The target is a DUF4371 domain-containing protein from Deuterostomia.

Target sequence: MSENLNEQLDKDLSTCRWFSIQCDESVDSSSTAQLMVFIRMVFADFSTKEELLTLIPLRTTTRGVDIYNAIKTYPLEKLVSVTTDGAPGMVGCRVGFIAHCKNDPDFPPFLHYHLPF

Starting minibinder: DSREIYREIQFWLYIAQRAKEEGVFEGDAEKFKNTVAKMIAELMQESGIEKRMRKVLYKYLKKLLKKAKTWDDIIEILEELRDELEEIVEEE

Predicted structure:
Amino acid sequence: MSENLNEQLDKDLSTCRWFSIQCDESVDSSSTAQLMVFIRMVFADFSTKEELLTLIPLRTTTRGVDIYNAIKTYPLEKLVSVTTDGAPGMVGCRVGFIAHCKNDPDFPPFLHYHLPF
Amino acid sequence: DSREIYREIQFWLYIAQRAKEEGVFEGDAEKFKNTVAKMIAELMQESGIEKRMRKVLYKYLKKLLKKAKTWDDIIEILEELRDELEEIVEEE
Repeated sequence: MSENLNEQLDKDLSTCRWFSIQCDESVDSSSTAQLMVFIRMVFADFSTKEELLTLIPLRTTTRGVDIYNAIKTYPLEKLVSVTTDGAPGMVGCRVGFIAHCKNDPDFPPFLHYHLPF
Repeated sequence: DSREIYREIQFWLYIAQRAKEEGVFEGDAEKFKNTVAKMIAELMQESGIEKRMRKVLYKYLKKLLKKAKTWDDIIEILEELRDELEEIVEEE
């Protein structure tokens, strides 16, 4: 079972003081695009830990709102920055992932960077 | 590249600002200073770093280690560093 790795990530997320995420698109050997979501957690002693947070399949039907809904499940009050590529689904002004985050009052003020992180 | 270094400095400046706003005790400022100093030293050693960028990083690493005592000191030094790095990045 891989639950021990997920449990450690859940513990680290609950323990960390702040975090940032970086989104990077990749294409696997089957030519299916994946959005890799990496997290950098900052702890009370200011040490950091970086992990792969999740993979989001990018199908032709995948929209910025779908990425937004996946990310909003994490403890947003700790979010300090988001780094994305420039793909329209990520940065489109009205329907992109970042636009949804900025329109949601539950999101804290966060810094948005284009890749590279 | 220079933009990555600039963004790393912006990230830690924002962390310092959040730490001050959240009321982190002044004693934690020394821990934060040491963390940032180590990060700056590592950035200076990156392969292919632009010479002007490394010179600016070293200038502010020395300021940080010699002069920063409070959260306000650290933030001011990081703000000055960010501004000089921004000038370099904008020329590229």

All structures here are computed rather than measured, as is every verdict on whether a mutation strengthens, weakens or preserves binding.

## Design 1: T35→V

Binder T35, on helix 2, rests against the target's F46. Swapping its hydroxyl for a methyl makes no real difference in silico, so the starting design remains the running best. V35 meets the same ring, and binder D28 now touches it too. Threonine and valine have similar branched shapes, which suggests that this contact does not depend on the hydroxyl.

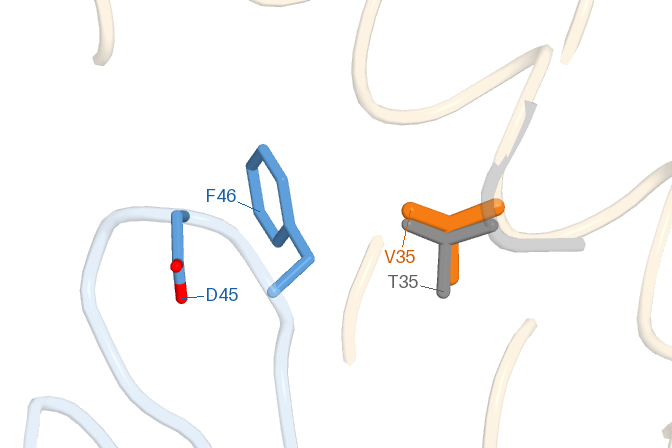
T35→V beside target D45 and F46, with the old side chain in gray, the new one in orange and target residues in blue. These views use one predicted model apiece and draw its polar contacts as dashes; the text counts only contacts that most of the models share.

## Design 2: Q10→W/A19→D

On helix 1, Q10 lies against target Y113 and A19 against target W18. The double mutant is about level with the running best and is not kept. W10 contacts target H114, D19 hydrogen-bonds to W18, and the binder shifts, its Y14 trading target P109 and L111 for H112 and H114. Binder E22 loses its own hydrogen bond to W18, so gains and losses may simply cancel.

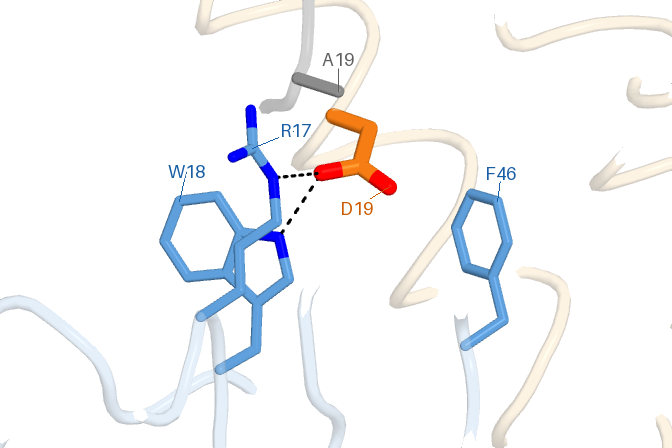
A19→D with target R17, W18 and F46.

## Design 3: E8→Q/E22→V

Both of these helix 1 glutamates form salt bridges, E8 with target R40 and E22 with target R17. E22 also leans on target W18 and hydrogen-bonds to it. This design is predicted to bind worse and is dropped. Q8 still hydrogen-bonds to R40, but without the charge pairing, and V22 only grazes W18. Removing the acidic partners of the target's arginines is the likely cost, though the two effects cannot be separated.

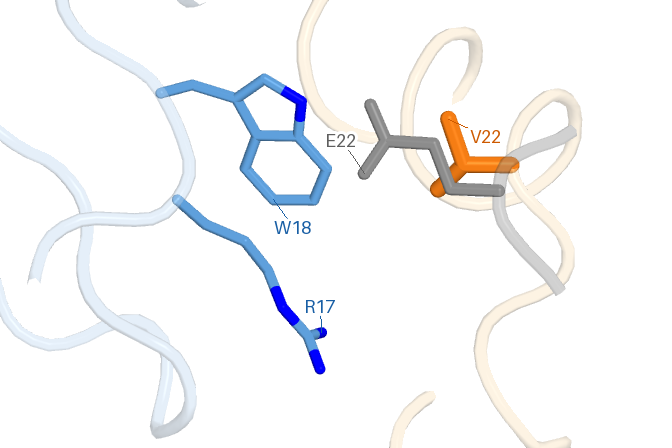
E22→V with target R17 and W18.

## Design 4: F11→M/R18→N

F11, in the middle of helix 1, covers target R40 and V42. Two turns along, R18 touches target W18 and V80 and hydrogen-bonds to the backbone of target E77. The pair underperforms in silico, leaving the running best unchanged. M11 keeps R40 but loses V42, while the short N18 makes only a hydrogen bond to W18. Poorer coverage of the target's hydrophobic side chains is a plausible cause, and either mutation could be responsible.

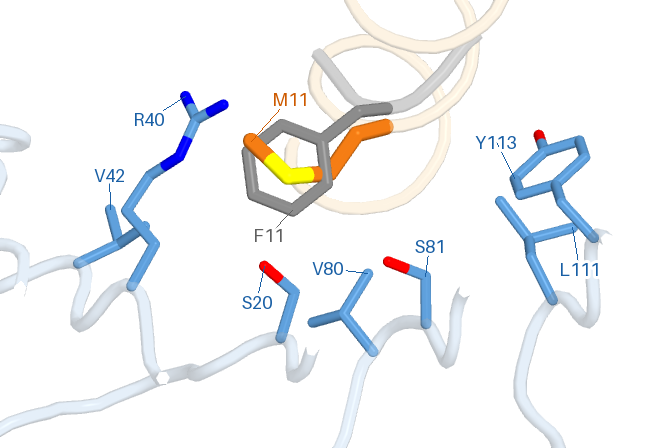
F11→M amid target residues including S20, R40 and V42.

## Design 5: R18→M/V24→Q

Here R18, the partner of target W18, V80 and E77, changes together with V24, a binder loop residue that brushes target R17. Predicted binding is essentially unchanged, and neither mutation is carried forward. M18 retains only W18, while new contacts appear elsewhere, including binder A19 with target F46 and binder F25 with R17. Either the arginine's hydrogen bond matters little or these additions make up for it.

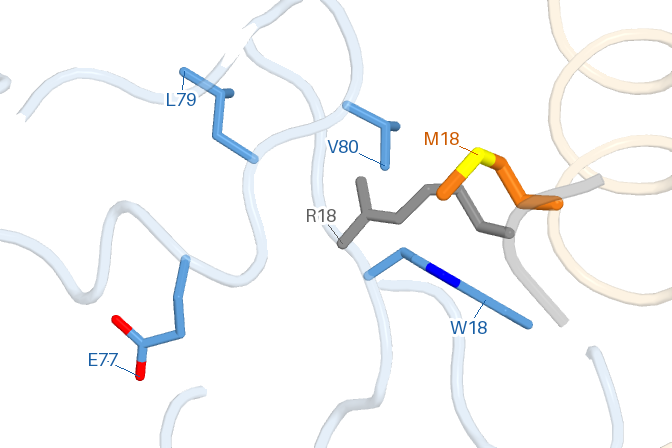
R18→M with target W18, E77, L79 and V80.

## Design 6: F32→L

F32 is one of the helix 2 residues gathered around target F46. With leucine there, the design ties approximately with the running best, which stays in place. L32 still reaches F46, and binder I15 and A19 pick up contact with the ring as binder K31 loses it. An aliphatic side chain apparently serves as well as an aromatic one at this spot.

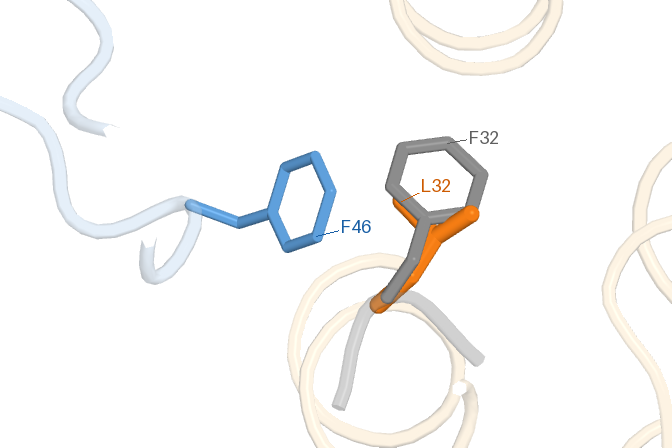
F32→L next to target F46.

## Design 7: F32→S

The same F32, lying against target F46, now becomes a small, polar serine. The result is inferior by the score and is discarded. S32 has no consistent contact with the target, and binder K31 again lets go of F46 while I15 gains it. Since those last two changes also occur with leucine, the likely problem is the missing hydrophobic bulk at position 32.

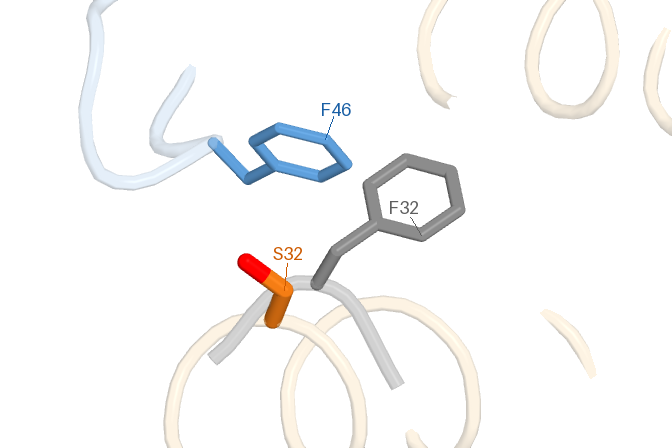
F32→S next to target F46.

## Design 8: Q10→L/F11→L

These neighbors on helix 1 have different partners: Q10 touches target Y113, and F11 spans target R40 and V42. Two leucines give weaker predicted binding, so the starting design still stands. L10 holds on to Y113, but L11 reaches only R40. The loss of V42 echoes F11→M and casts suspicion on position 11, although both designs carry a second mutation.

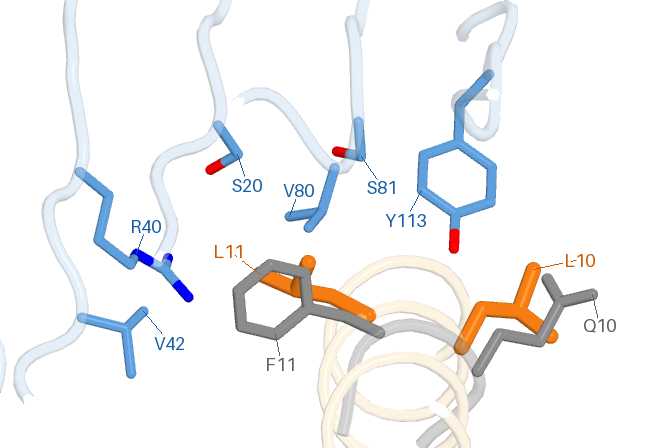
Q10→L/F11→L with target residues including R40, V42 and Y113.

## Design 9: R7→E

R7, early in helix 1, makes only glancing contact with target Y113, L115 and P116. Reversing its charge is roughly neutral by the score, and the mutation is not adopted. E7 settles against Y113 with the rest of the interface unchanged. Presumably the arginine is too loosely engaged in this arrangement for its charge to matter much.

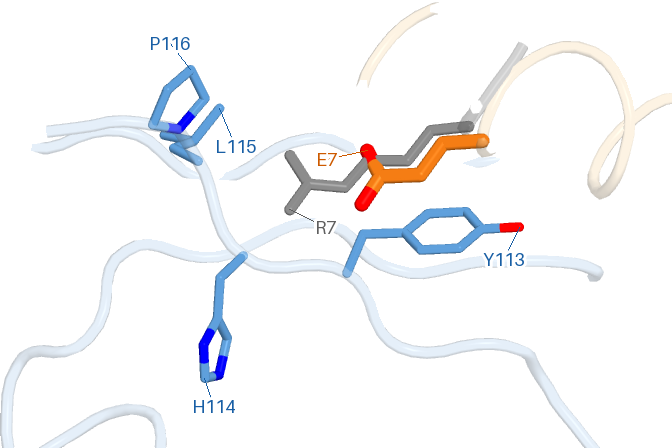
R7→E with target Y113, H114, L115 and P116.

## Design 10: Y6→L/Q10→V

On helix 1, Y6 has no stable partner on the target, while Q10 sits against target Y113. This design outperforms the starting one in silico and becomes the running best.

L6 likewise lacks a stable contact, and V10 meets target H114. Binder F11 adds target S20 and binder D28 adds F46, while binder Y14 gives up P109 and L111. These exchanges do not clearly explain the gain. Smaller nonpolar side chains may let the helix seat more comfortably, but neither mutation can take the credit alone.

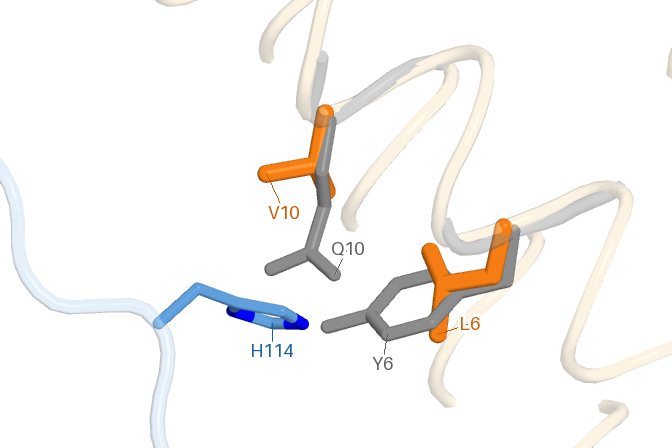
Y6→L/Q10→V with target H114, the previous binder superimposed on the new pose.

## Design 11: R7→D/E22→R

In the new running best, R7 skims target Q22, T83 and H114. At the far end of helix 1, E22 rests on target W18 and hydrogen-bonds to it. Reversing both charges is predicted to make binding far worse, and the design is rejected.

The binder can no longer be placed reliably, so there are no new contacts to interpret. R22 might be repelled by target R17, and aspartate is a poor helix former that could also be repelled by target D24. Both ideas are conjecture, and the tolerated R7→E involved a different side chain and background.

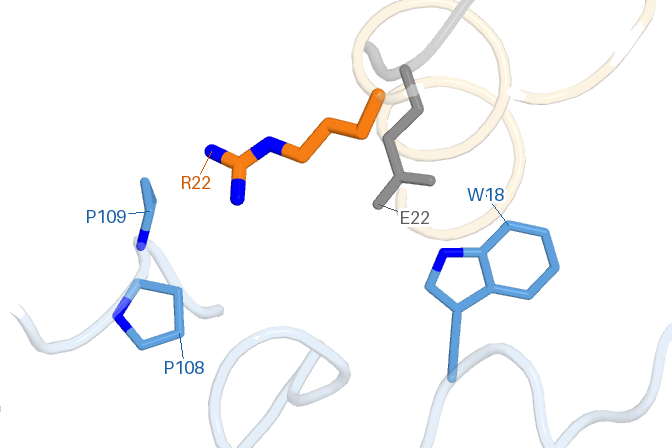
E22→R with target W18, P108 and P109.

## Design 12: R18→K/E21→N

R18 now lies across target W18 and V80 and hydrogen-bonds to the target backbone at E77 and L79. E21, a turn further along helix 1, touches target F110. Little changes by the score, so the running best holds. K18 keeps W18 and V80 without the hydrogen bonds, and N21 has no lasting target contact. Meanwhile binder L6 gains target L115 and P116, which may offset those losses.

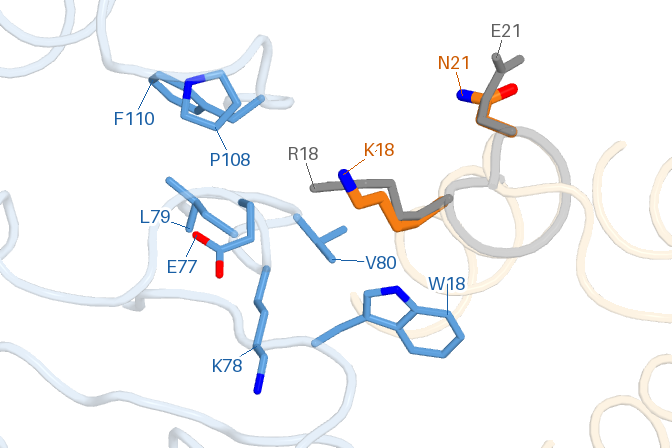
R18→K/E21→N with target residues including W18, E77, L79, V80 and F110.

## Design 13: E21→F

This time E21, the helix 1 neighbor of target F110, is mutated alone. The design performs about as well as the running best in silico and is set aside. F21 also contacts F110, while W71 on binder helix 4 loses target F46. Pairing two aromatic rings brings no evident benefit, perhaps because this position is peripheral to the interface.

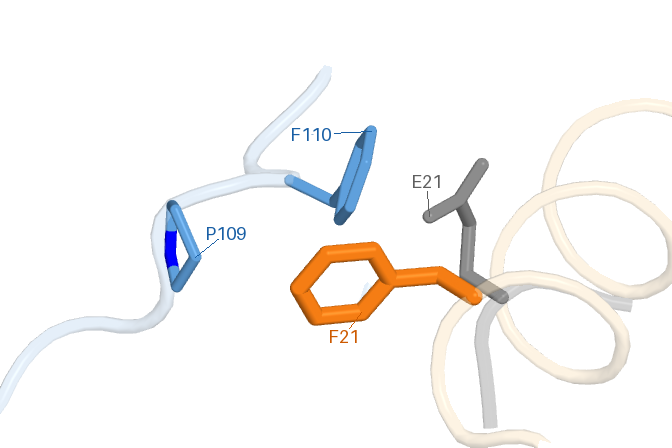
E21→F with target P109 and F110.

## Design 14: R18→F/K31→L

Two basic residues become hydrophobic: R18, which engages target W18, V80 and the E77 and L79 backbone, and K31, which touches target F46 from helix 2. Computed binding is comparable, and neither mutation is retained. F18 lies against W18, L79 and V80, L31 meets target D45 and F46, and binder R7 gains a salt bridge to target D24. Taken with the methionine and lysine variants, this suggests that covering W18 matters more at position 18 than hydrogen bonding to the backbone.

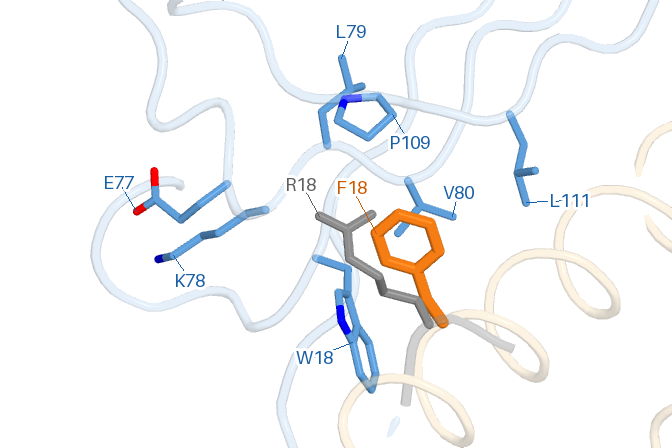
R18→F with target residues including W18, L79 and V80.

## Design 15: I15→M

I15, on helix 1, sits on a hydrophobic patch formed by target W18, V42 and V80. The methionine version is superior by the score and takes over as the running best. M15 has the same partners, but binder L6 now contacts target Y113, L115 and P116, while binder W71 leaves F46. Methionine is unbranched and flexible, so it may fit the patch more easily and let the start of the helix lie closer to the target.

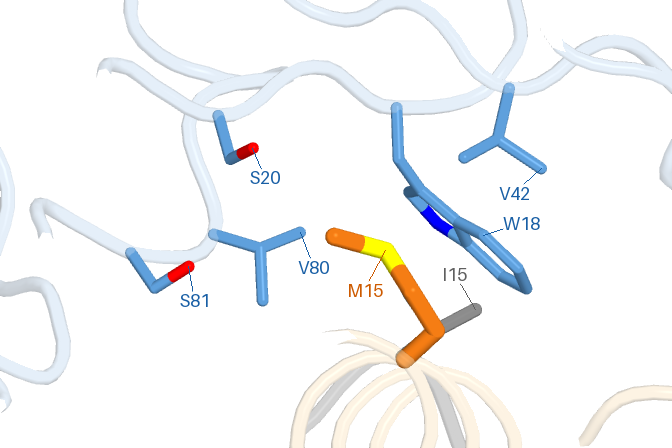
I15→M with target W18, S20, V42, V80 and S81.

## Design 16: F11→L

In the running best, F11 on helix 1 presses against target S20, R40 and V42. Leucine underperforms by a wide margin in silico, so phenylalanine stays. L11 makes only faint contact with target S20, R40 and S81, the binder shifts, and its L6 loses Y113, L115 and P116. This isolates position 11 and supports the suspicion from designs 4 and 8. The broad ring probably anchors the helix on the target's strands in a way that leucine cannot.

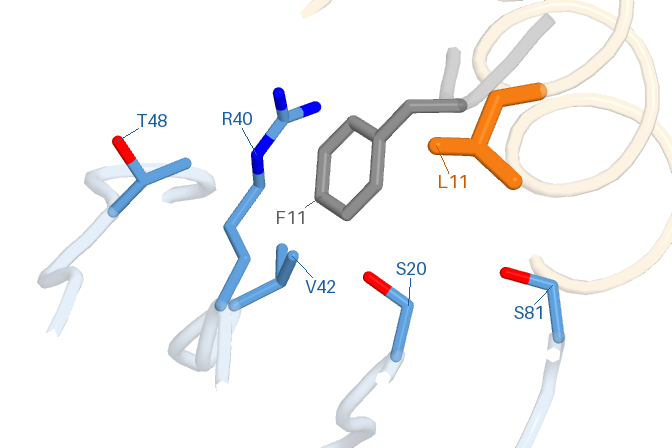
F11→L with target S20, R40, V42, T48 and S81.

## What the predictions favor

The best overall is design 15, which carries Y6→L/Q10→V/I15→M. It is predicted to bind far better than the starting design, and its interface is modelled with confidence.

Final sequence: DSREILREIVFWLYMAQRAKEEGVFEGDAEKFKNTVAKMIAELMQESGIEKRMRKVLYKYLKKLLKKAKTWDDIIEILEELRDELEEIVEEE

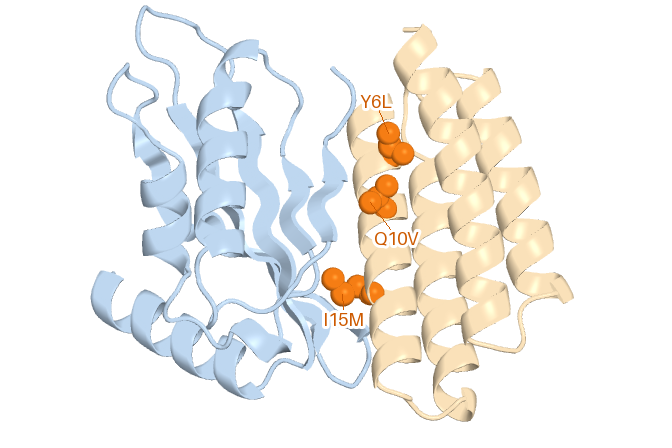
The final complex, with the target in pale blue, the binder in pale orange and the side chains that differ from the start as orange spheres.

The predictions favor a helix that lays hydrophobic side chains across the target's strands. The clearest requirement is phenylalanine at binder position 11, over target S20, R40 and V42. Beside it, methionine is preferred to isoleucine at 15, against target W18, V42 and V80. Leucine at 6 and valine at 10 are favored as a pair, facing the target's Y113 to P116 stretch. On helix 2, position 32 needs hydrophobic bulk against target F46, from either phenylalanine or leucine.

Around that core, the predictions support keeping binder E8 for target R40 and binder E22 for target W18, although neither was mutated alone. Position 18 accepts arginine, lysine, methionine or phenylalanine, all large enough to lie against W18, and positions 21, 31 and 35 tolerate the replacements tried. The changes to avoid are leucine and probably methionine at 11, serine at 32, removing the acids at 8 and 22 together, and the double charge reversal R7→D/E22→R.